# Fitting a helical minibinder to an Rrf2 family regulator

The surface this binder covers is a largely helical patch of hydrophobic side chains, bordered by lysines and an arginine. It belongs to an Rrf2 family transcriptional regulator from Bacteroidota.

Target sequence: MISKACKYGIRAAVFVASQADKNQKLNVKEIAREVDAPEAFTAKILQVLNKHRIITSLKGPYGGFYIEDFQLEQPVINIVNAIDGMAVFHECGLGLKRCAELHPCPMHDKFKAARETLRQVFQETTIRQLASALQEGTSFINNLS

The starting minibinder, 63 residues long: GVMERIRKYLNGLTAEEQEAVSMLSIIAASETKNKDDKKMFVTIYFLAMFKEIKKDYQEAQNQ

Predicted structure:
């Protein structure tokens, strides 16, 4: 449903958020290692996230990427919009035209409902909530509506 | 508990299998009326999405 680039972007933002100590900034190499992606690809993702103010970068030898407190309260959907835009939540996976040509099937409506559910989840989940949930283990989704 | 068993199960899957679990989980979340079950399926969605990459990284480091 969402692209691999978006998955990496969410993982990168969540990892940076999990290290949200004001004195802890992460370089591209550290983030790329955590999300298991090439450094060049990770750098491009981080540049997009920084451009859209989802994360913050600081230049220089003690610089890196970090997340400010107001950025922690952003919904996860902002990452998807920054990387892919919003069309992913409204498109059929194989193309709406093919599904309509064969016959509307019960799975067409289920995929549409699943995409809308995903959109709502990403709109209602903040970066802080997701990062906290992944750090804590078993109690982590209690605050999702 | 249940979530710990789910984590162990996901760790044993391939990346393709974890992606399939994430898709099935969001479909299940869209179909369930129980709010606690919906939260569980959303949780599984995120766990599966995040685990598919971390497993591959751990295997590469150990070799």
């Amino acid at each position: 449903m969402i692209s691999k680039a978006c998955k990496y972007g969410i993982r990168a933002a969540v990892f940076v958020a999990s290290q949200a100590d004001k004195n802890q900034k992460l370089n591209v190499k550290e983030i790329a290692r955590e999300v298991d992606a090439p450094e060049a690809f990770t750098a491009k993702i981080l540049q997009v996230l920084n451009k859209h103010r989802i994360i913050t970068s600081l230049k220089g030898p003690y610089g890196g990427f970090y997340i400010e407190d107001f950025q922690l309260e952003q919904p996860v959907i902002n990452i998807v919009n920054a990387i892919d835009g919003m069309a992913v939540f409204h498109e059929c996976g194989l193309g709406l035209k093919r599904c309509a040509e064969l016959h509307p099937c019960p799975m067409h409506d289920k995929f549409k409902a699943a995409r809308e559910t995903l959109r709502q989840v990403f709109q209602e989940t903040t970066i802080r909530q997701l990062a906290s949930a992944l750090q804590e283990g078993t109690s982590f989704i209690n605050n999702l509506s | 508990g249940v979530m710990e068993r789910i984590r162990k199960y996901l760790n044993g899957l391939t990346a393709e299998e974890q992606e399939a679990v994430s898709m099935l989980s969001i479909i299940a979340a869209s179909e369930t009326k129980n709010k606690d079950d919906k939260k569980m399926f959303v949780t599984i969605y995120f766990l599966a999405m995040f685990k598919e990459i971390k497993k591959d990284y751990q295997e590469a480091q150990n070799q």

At the outset, binder helix 3 lays Val42, Tyr45, Phe46 and Phe50 across a patch that includes target Ile10, Leu118, Val121, Phe122 and Leu130. Binder helix 2 runs alongside, contributing Ile26, Ile27, Ser30 and Glu31. All structures and binding effects here come from a computer model, with none measured experimentally. Each mutant is made from the working design, meaning the best so far, and compared with it.

## Lysine 54 to glutamate

This replacement is predicted to be neutral and is not kept. Lys54, in binder helix 3, has no stable partner, while the glutamate lies near the like charge of target Asp36. The binder also shifts: its Glu52 and Ile53 settle against target Lys7, Ile53 gains a backbone hydrogen bond to target Tyr8, and binder Glu19 loses its salt bridge to that lysine. The gains and losses may cancel.

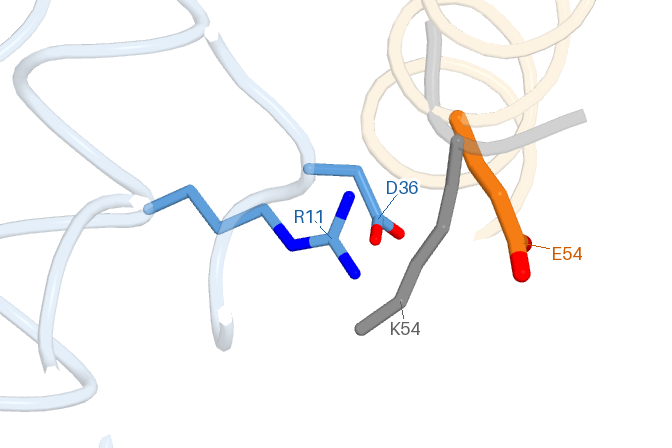
Lysine 54 to glutamate near target Arg11 and Asp36, with the old binder laid onto the new pose, the old side chain gray, the new one orange and target residues blue. Here and below, any dashes link polar atoms that lie close in one sampled model; some don't hold up in repeat predictions, and the text doesn't count them.

## Aspartate 56 to glutamate

The mutant scores level with the starting design, which stays in place. Asp56 in binder helix 3 makes no lasting contact. Glutamate, one methylene longer, forms a salt bridge with target Lys4 in a shifted pose, but the new ion pair brings no clear predicted gain.

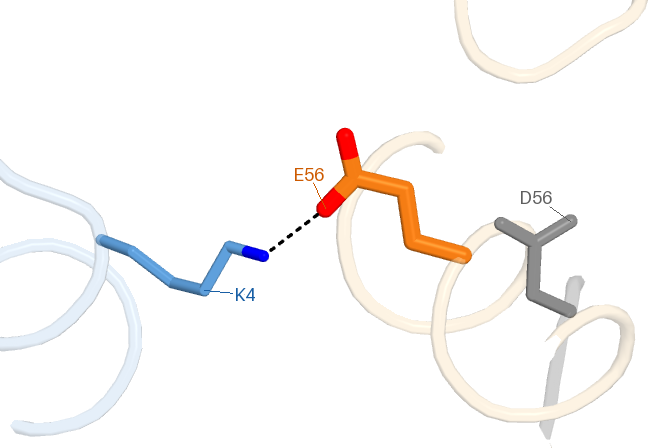
Aspartate 56 to glutamate beside target Lys4, with the old binder superimposed on the new pose.

## Glutamate 31 to phenylalanine, tyrosine 45 to histidine, phenylalanine 50 to tryptophan

This combination is predicted to bind far more weakly and is dropped. In the working design, Glu31 pairs with target Lys110, Tyr45 covers target Leu118 and Phe122, and Phe50 nestles among target Ile10, Arg11, Val14, Leu130 and Leu134. The model cannot place the mutant reliably. A lost ion pair, a more polar ring and crowding by tryptophan are all possible causes.

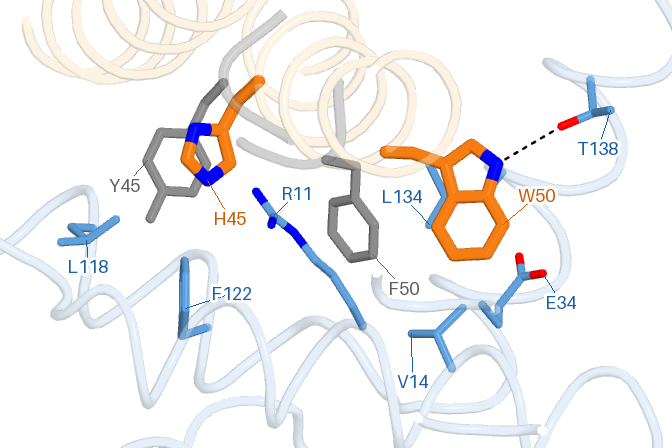
Phenylalanine 50 to tryptophan and tyrosine 45 to histidine, with target Arg11, Val14, Leu118, Phe122 and Leu134.

## Methionine 49 to tryptophan

By the model, this mutant is less likely to bind, so methionine stays. Met49 in binder helix 3 rests against target Lys7, and tryptophan extends that contact to target Ile2, Ile10 and Phe122. The added contacts do not explain the decline, though the rigid ring may fit less comfortably than a flexible chain.

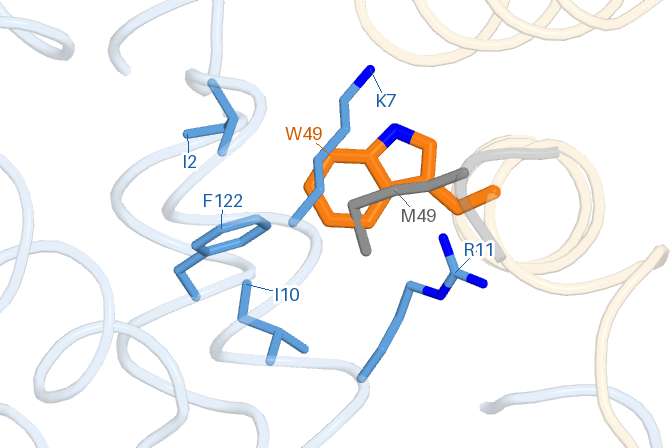
Methionine 49 to tryptophan among target Ile2, Lys7, Ile10, Arg11 and Phe122.

## Leucine 10 to lysine, lysine 54 to glutamate, aspartate 56 to glutamate

Together these are predicted to stabilize the complex, and the mutant becomes the working design. Position 10, in binder helix 1, has no steady contact before or after. Binder Glu54 now touches target Asp36 despite their like charges, and Glu56 forms a salt bridge with target Lys4.

As the pose shifts, binder Leu47 meets target Leu134, and binder Glu52 and Ile53 meet target Lys7. The binder gives up its Glu19 salt bridge and the contact of its Thr43 with target Phe140. Each glutamate is predicted to be neutral alone, so the gain could come from the new lysine or from the combination.

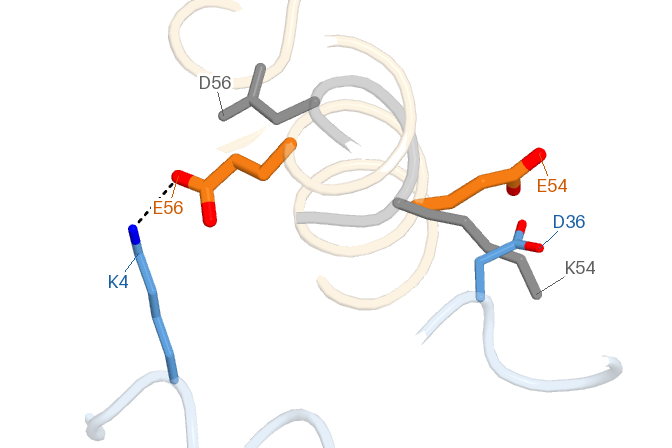
Lysine 54 to glutamate and aspartate 56 to glutamate near target Lys4 and Asp36, with the old binder laid onto the new pose.

## Tyrosine 45 to tryptophan, methionine 49 to glutamine, glutamate 54 to asparagine

The mutant scores far below the working design and is discarded. It has no dependable pose, leaving only the old contacts as a guide. Tryptophan may be too bulky against target Leu118 and Phe122, and glutamine brings a polar amide where methionine meets target Ile2, Lys7 and Ile10. The effect of asparagine, replacing the glutamate beside target Asp36, cannot be separated out.

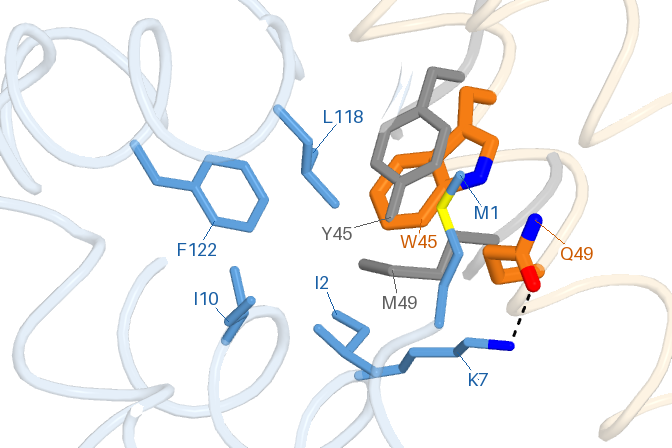
Tyrosine 45 to tryptophan and methionine 49 to glutamine, with target Ile2, Lys7, Ile10, Leu118 and Phe122.

## Isoleucine 26 to valine, serine 30 to valine, phenylalanine 50 to tyrosine

These replacements are predicted to be strongly deleterious as a set, and none is kept. On binder helix 2, Ile26 ordinarily touches target Thr117 and Leu118, and Ser30 sits against target Ala113 and Thr117. Valine shortens the first and enlarges the second, while tyrosine adds a hydroxyl to the ring facing target Ile10 and Leu134. Any of these could spoil the fit, but the mutant's placement is too uncertain to tell.

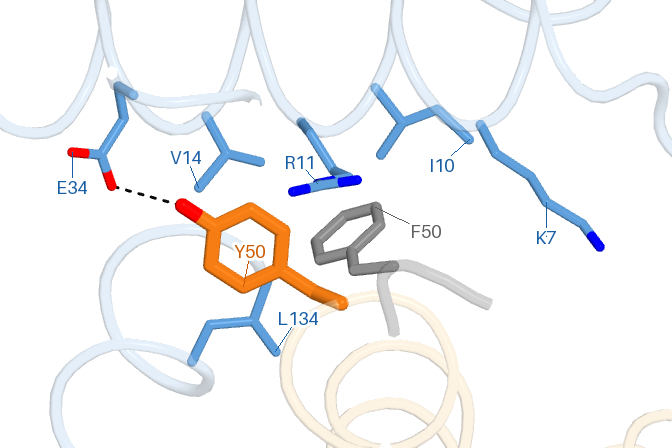
Phenylalanine 50 to tyrosine, with target Lys7, Ile10, Arg11, Val14, Glu34 and Leu134.

## Glutamate 16 to lysine, glutamine 18 to histidine

This mutant is predicted to bind more tightly, and both replacements are carried forward. The two positions lie in binder helix 2, and neither holds a target contact before or after, so the contacts offer no explanation.

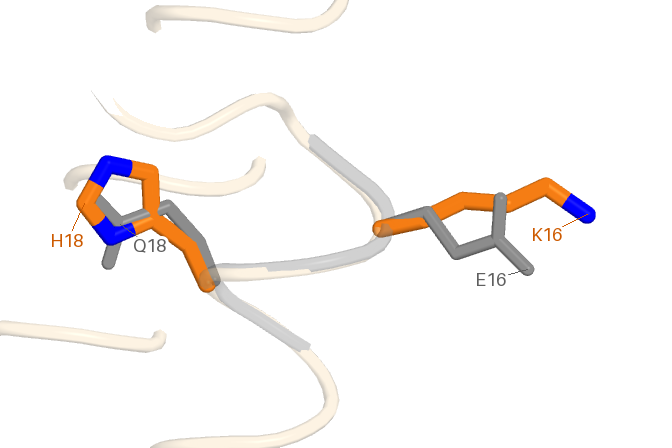
Glutamate 16 to lysine and glutamine 18 to histidine, with no target residue near enough to draw.

## Valine 42 to asparagine, phenylalanine 50 to histidine, glutamate 56 to phenylalanine

The model finds this mutant much less likely to bind, and it is set aside. No trustworthy pose emerges. The replacements make two hydrophobic contacts more polar, one with target Val121 and one with target Ile10, Arg11 and Leu134, and remove the charge paired with target Lys4. Each loss plausibly contributes.

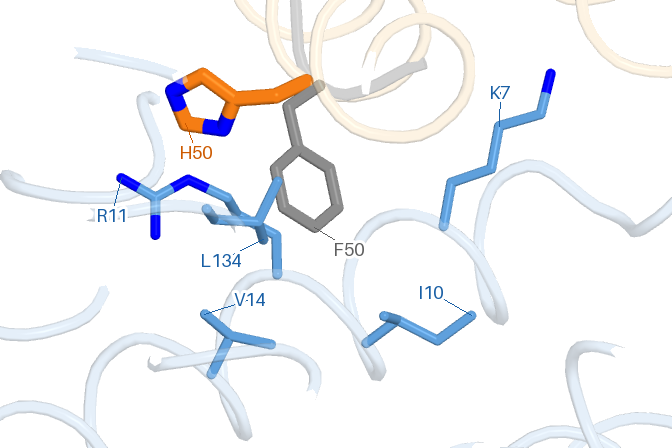
Phenylalanine 50 to histidine near target Ile10, Arg11, Val14 and Leu134, with the mutant laid onto the earlier design's pose.

## Glutamate 31 to arginine, glutamate 52 to lysine, glutamate 56 to lysine

Reversing these charges is predicted to destabilize the complex severely, so the glutamates remain. They form salt bridges with target Lys110, Lys7 and Lys4, respectively. Positive side chains facing those lysines would probably be repelled, although the model gives no reliable arrangement in which to check.

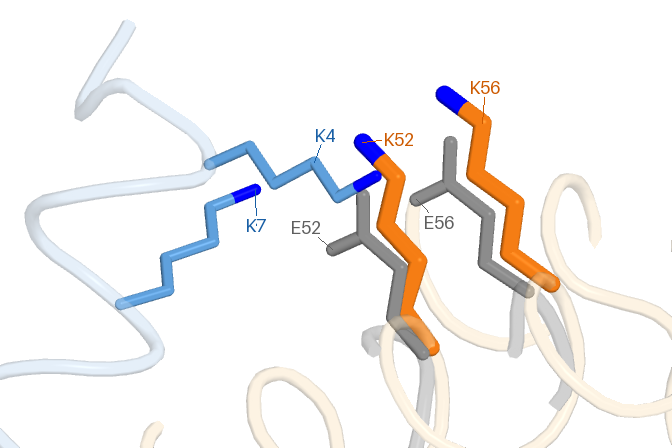
Glutamate 52 to lysine and glutamate 56 to lysine, with target Lys4 and Lys7.

## Aspartate 36 to glutamate, isoleucine 53 to leucine

The pair is predicted to be neutral and is not adopted. Binder position 36, in helix 3, has no regular partner either way. Leucine at 53 keeps isoleucine's packing against target Lys7, Tyr8 and Arg11. The backbone hydrogen bond to target Tyr8 disappears, as does the contact of binder Tyr57 with target Pro38, apparently at little net cost.

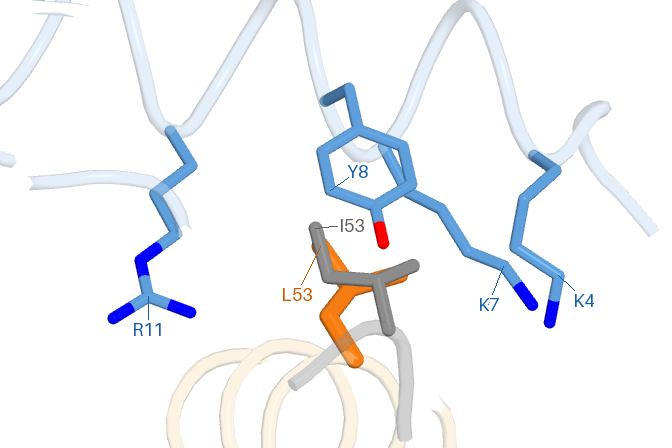
Isoleucine 53 to leucine beside target Lys4, Lys7, Tyr8 and Arg11.

## Threonine 43 to isoleucine

This mutant scores about the same as the working design, which is retained. Thr43 in binder helix 3 only grazes target Ala133, Leu134 and Gly137, and isoleucine likewise just brushes the last two. Binder Phe46 gains contact with target Leu134, and Phe50 with target Val14, without a clear predicted benefit.

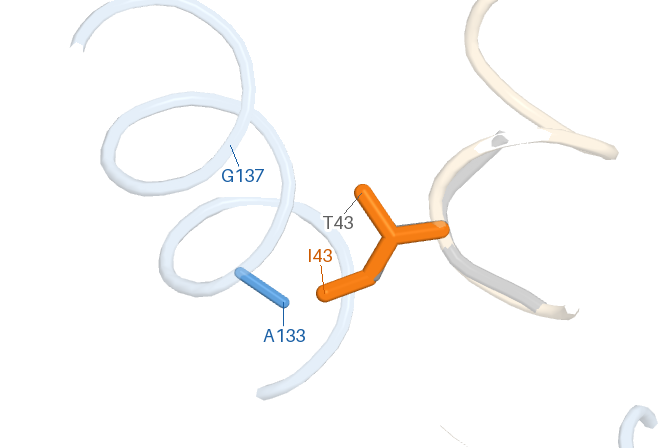
Threonine 43 to isoleucine near target Ala133 and Gly137.

## Isoleucine 27 to methionine, valine 42 to alanine, tyrosine 45 to arginine

Far weaker binding is predicted, and the mutant is rejected. The original side chains all meet hydrophobic partners: target Phe111 for Ile27, target Val121 for Val42, and target Leu118 and Phe122 for Tyr45. Shrinking the valine and bringing a charge to this surface are likely liabilities, but the pose is unresolved and no single replacement can be blamed.

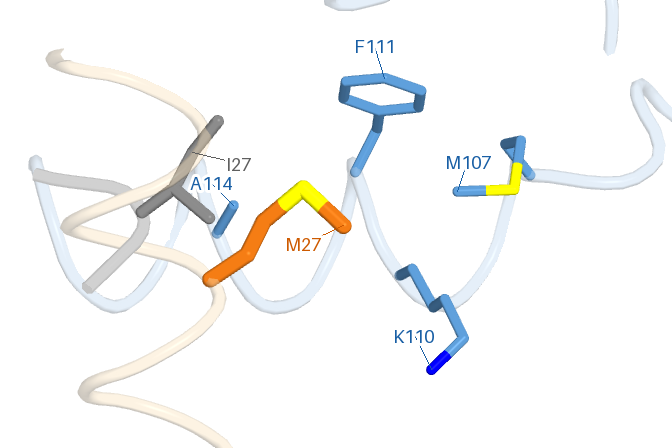
Isoleucine 27 to methionine, with target Met107, Lys110, Phe111 and Ala114.

## Glutamate 19 to glutamine, methionine 49 to tryptophan, glutamate 52 to glutamine

This set is predicted to be highly deleterious and goes no further. All three binder positions surround target Lys7: Glu19 skims it, Met49 lies against it and target Ile10, and Glu52 forms a salt bridge with it. The mutant cannot be positioned with confidence. Tryptophan 49 already scores poorly alone, and neutralizing the nearby acids may compound the problem.

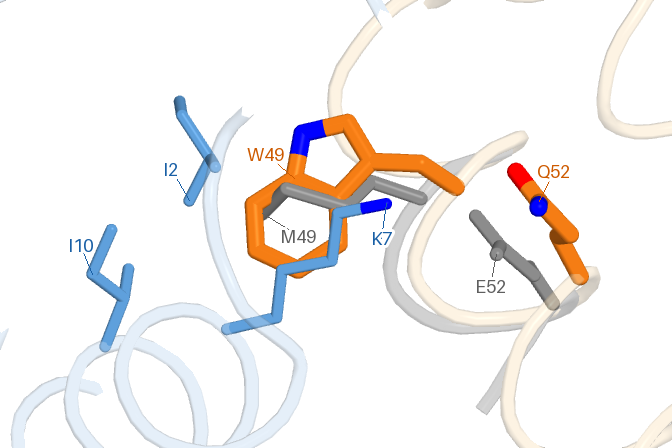
Methionine 49 to tryptophan and glutamate 52 to glutamine, with target Ile2, Lys7 and Ile10.

## Phenylalanine 46 to tryptophan

The replacement is predicted to be beneficial and enters the working design. In the middle of binder helix 3, tryptophan keeps phenylalanine's contacts with target Val121, Phe122 and Leu130 and also reaches target Ile10 and Val76, suggesting that this pocket has room to spare.

Elsewhere, binder Val2 meets target Leu134, and binder Met3 meets target Phe15 and Val35. Binder Ile53 loses its hydrogen bond to target Tyr8, and binder Tyr57 leaves target Pro38.

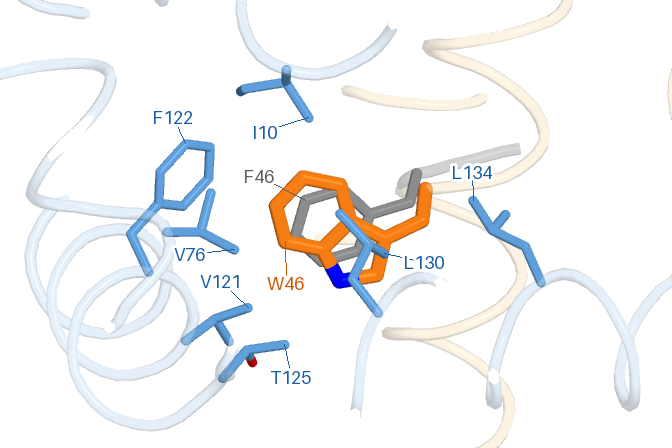
Phenylalanine 46 to tryptophan among target Ile10, Val76, Val121, Phe122 and Leu130.

## Tyrosine 57 to leucine

With leucine here, the binder is predicted to bind more weakly, so tyrosine stays. Toward the end of binder helix 3, Tyr57 spans target Asp36 and Ala37, whereas leucine reaches only the aspartate. Binder Arg5 also loses contact with target Thr138. The broad ring probably covers this target loop better than a shorter, branched side chain.

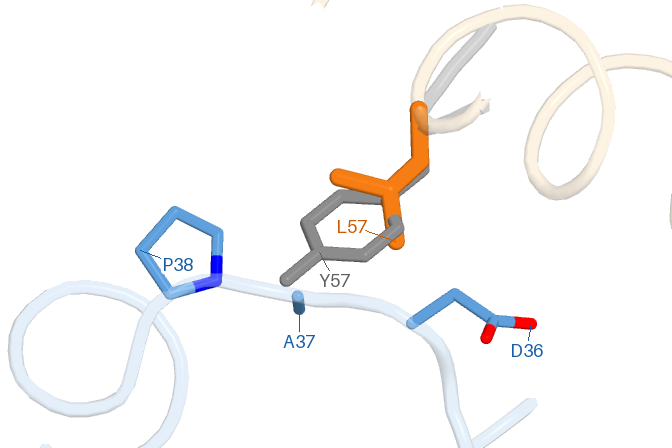
Tyrosine 57 to leucine beside target Asp36, Ala37 and Pro38.

## Leucine 13 to lysine, threonine 43 to isoleucine, tryptophan 46 to phenylalanine

The mutant scores above the working design and takes its place. Position 13, in a binder loop, has no steady contact in either form. Binder Ile43 packs against target Ala133, which threonine only brushes. The restored Phe46 gives up target Val76, keeps the other pocket contacts and adds target Leu134.

Binder helix 1 changes partners too: Val2 and Met3 lose their recent contacts, Met3 meets target Leu144, and Ile6 meets target Ile141 and Leu144. In earlier backgrounds, isoleucine 43 is predicted to be neutral and phenylalanine 46 scores below tryptophan, so the gain may reflect Lys13 or the way the replacements work together.

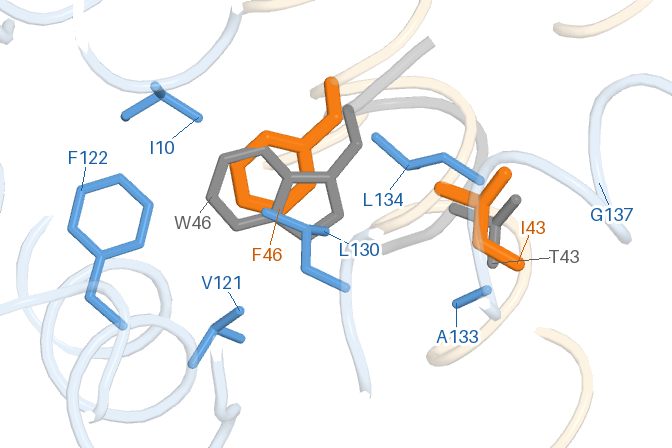
Tryptophan 46 to phenylalanine and threonine 43 to isoleucine, with target Ile10, Val121, Phe122, Leu130, Ala133 and Leu134.

## Tyrosine 9 to isoleucine

This replacement is predicted to destabilize the complex and is not kept. Both side chains reach target Ile141 from binder helix 1. However, binder Lys10 loses its hydrogen bond to that residue's backbone, and binder Met40 leaves target Phe140. Those losses may outweigh the new contacts of binder Met3 and Ile6 with target Phe140, and of binder Ile27 with target Lys110.

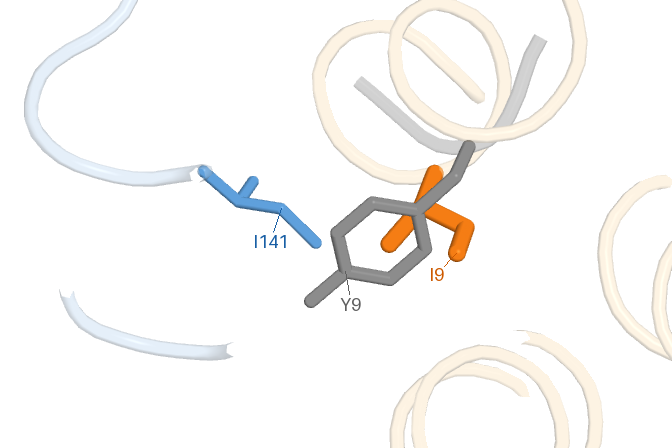
Tyrosine 9 to isoleucine beside target Ile141.

## Tyrosine 45 to valine, leucine 47 to serine

By the model, this mutant is far less likely to bind, and the working design stands. Valine loses the tyrosine's hold on target Leu118 and Phe122, while serine scarcely reaches the leucine's partner, target Leu134. Binder Ile6 and Tyr9 also let go of target Ile141. New contacts elsewhere, such as binder Ile26 with target Ala114, seem unable to make up for shrinking both helix 3 side chains.

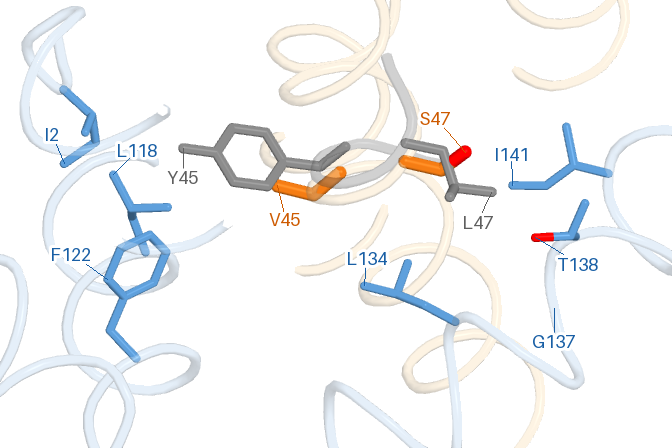
Leucine 47 to serine and tyrosine 45 to valine, with target Leu118, Phe122, Leu134 and Ile141.

## The resulting design and what the target favors

The best design overall comes from the mutant combining leucine 13 to lysine, threonine 43 to isoleucine and the return to phenylalanine 46. It also carries Lys10, Lys16, His18, Glu54 and Glu56. It is predicted to bind far more tightly than the start, with a confidently modelled interface.

Final sequence: GVMERIRKYKNGKTAKEHEAVSMLSIIAASETKNKDDKKMFVIIYFLAMFKEIEKEYQEAQNQ

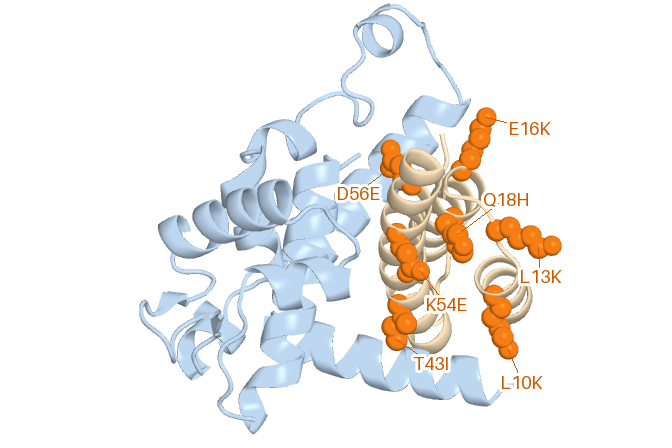
The whole final complex, with the target pale blue, the binder pale orange and side chains that differ from the start as orange spheres.

The predictions favor a hydrophobic face on binder helix 3. Tyr45 covers target Leu118 and Phe122, Phe46 and Phe50 fill the region around target Ile10 and Leu134, and Val42, Ile43, Leu47, Met49 and Ile53 pack around them. Position 46 accommodates phenylalanine or tryptophan, whereas 49 prefers methionine to tryptophan. Every mutant altering 45 or 50 scores far lower, though always with other replacements present.

Around that core, the favored design pairs binder Glu31, Glu52 and Glu56 with target Lys110, Lys7 and Lys4. Its helix 2 keeps hydrophobic Ile26 and Ile27 and a small Ser30. Tyrosines at binder positions 9 and 57, facing target Ile141 and the target's Asp36 loop, score above the aliphatic alternatives tried, and binder Met3, Ile6 and Lys10 hold the target's C-terminal end.

The predictions argue against placing positive charges opposite the target's lysines, making the core smaller or more polar, and assuming that a bigger side chain helps simply because it touches more of the target.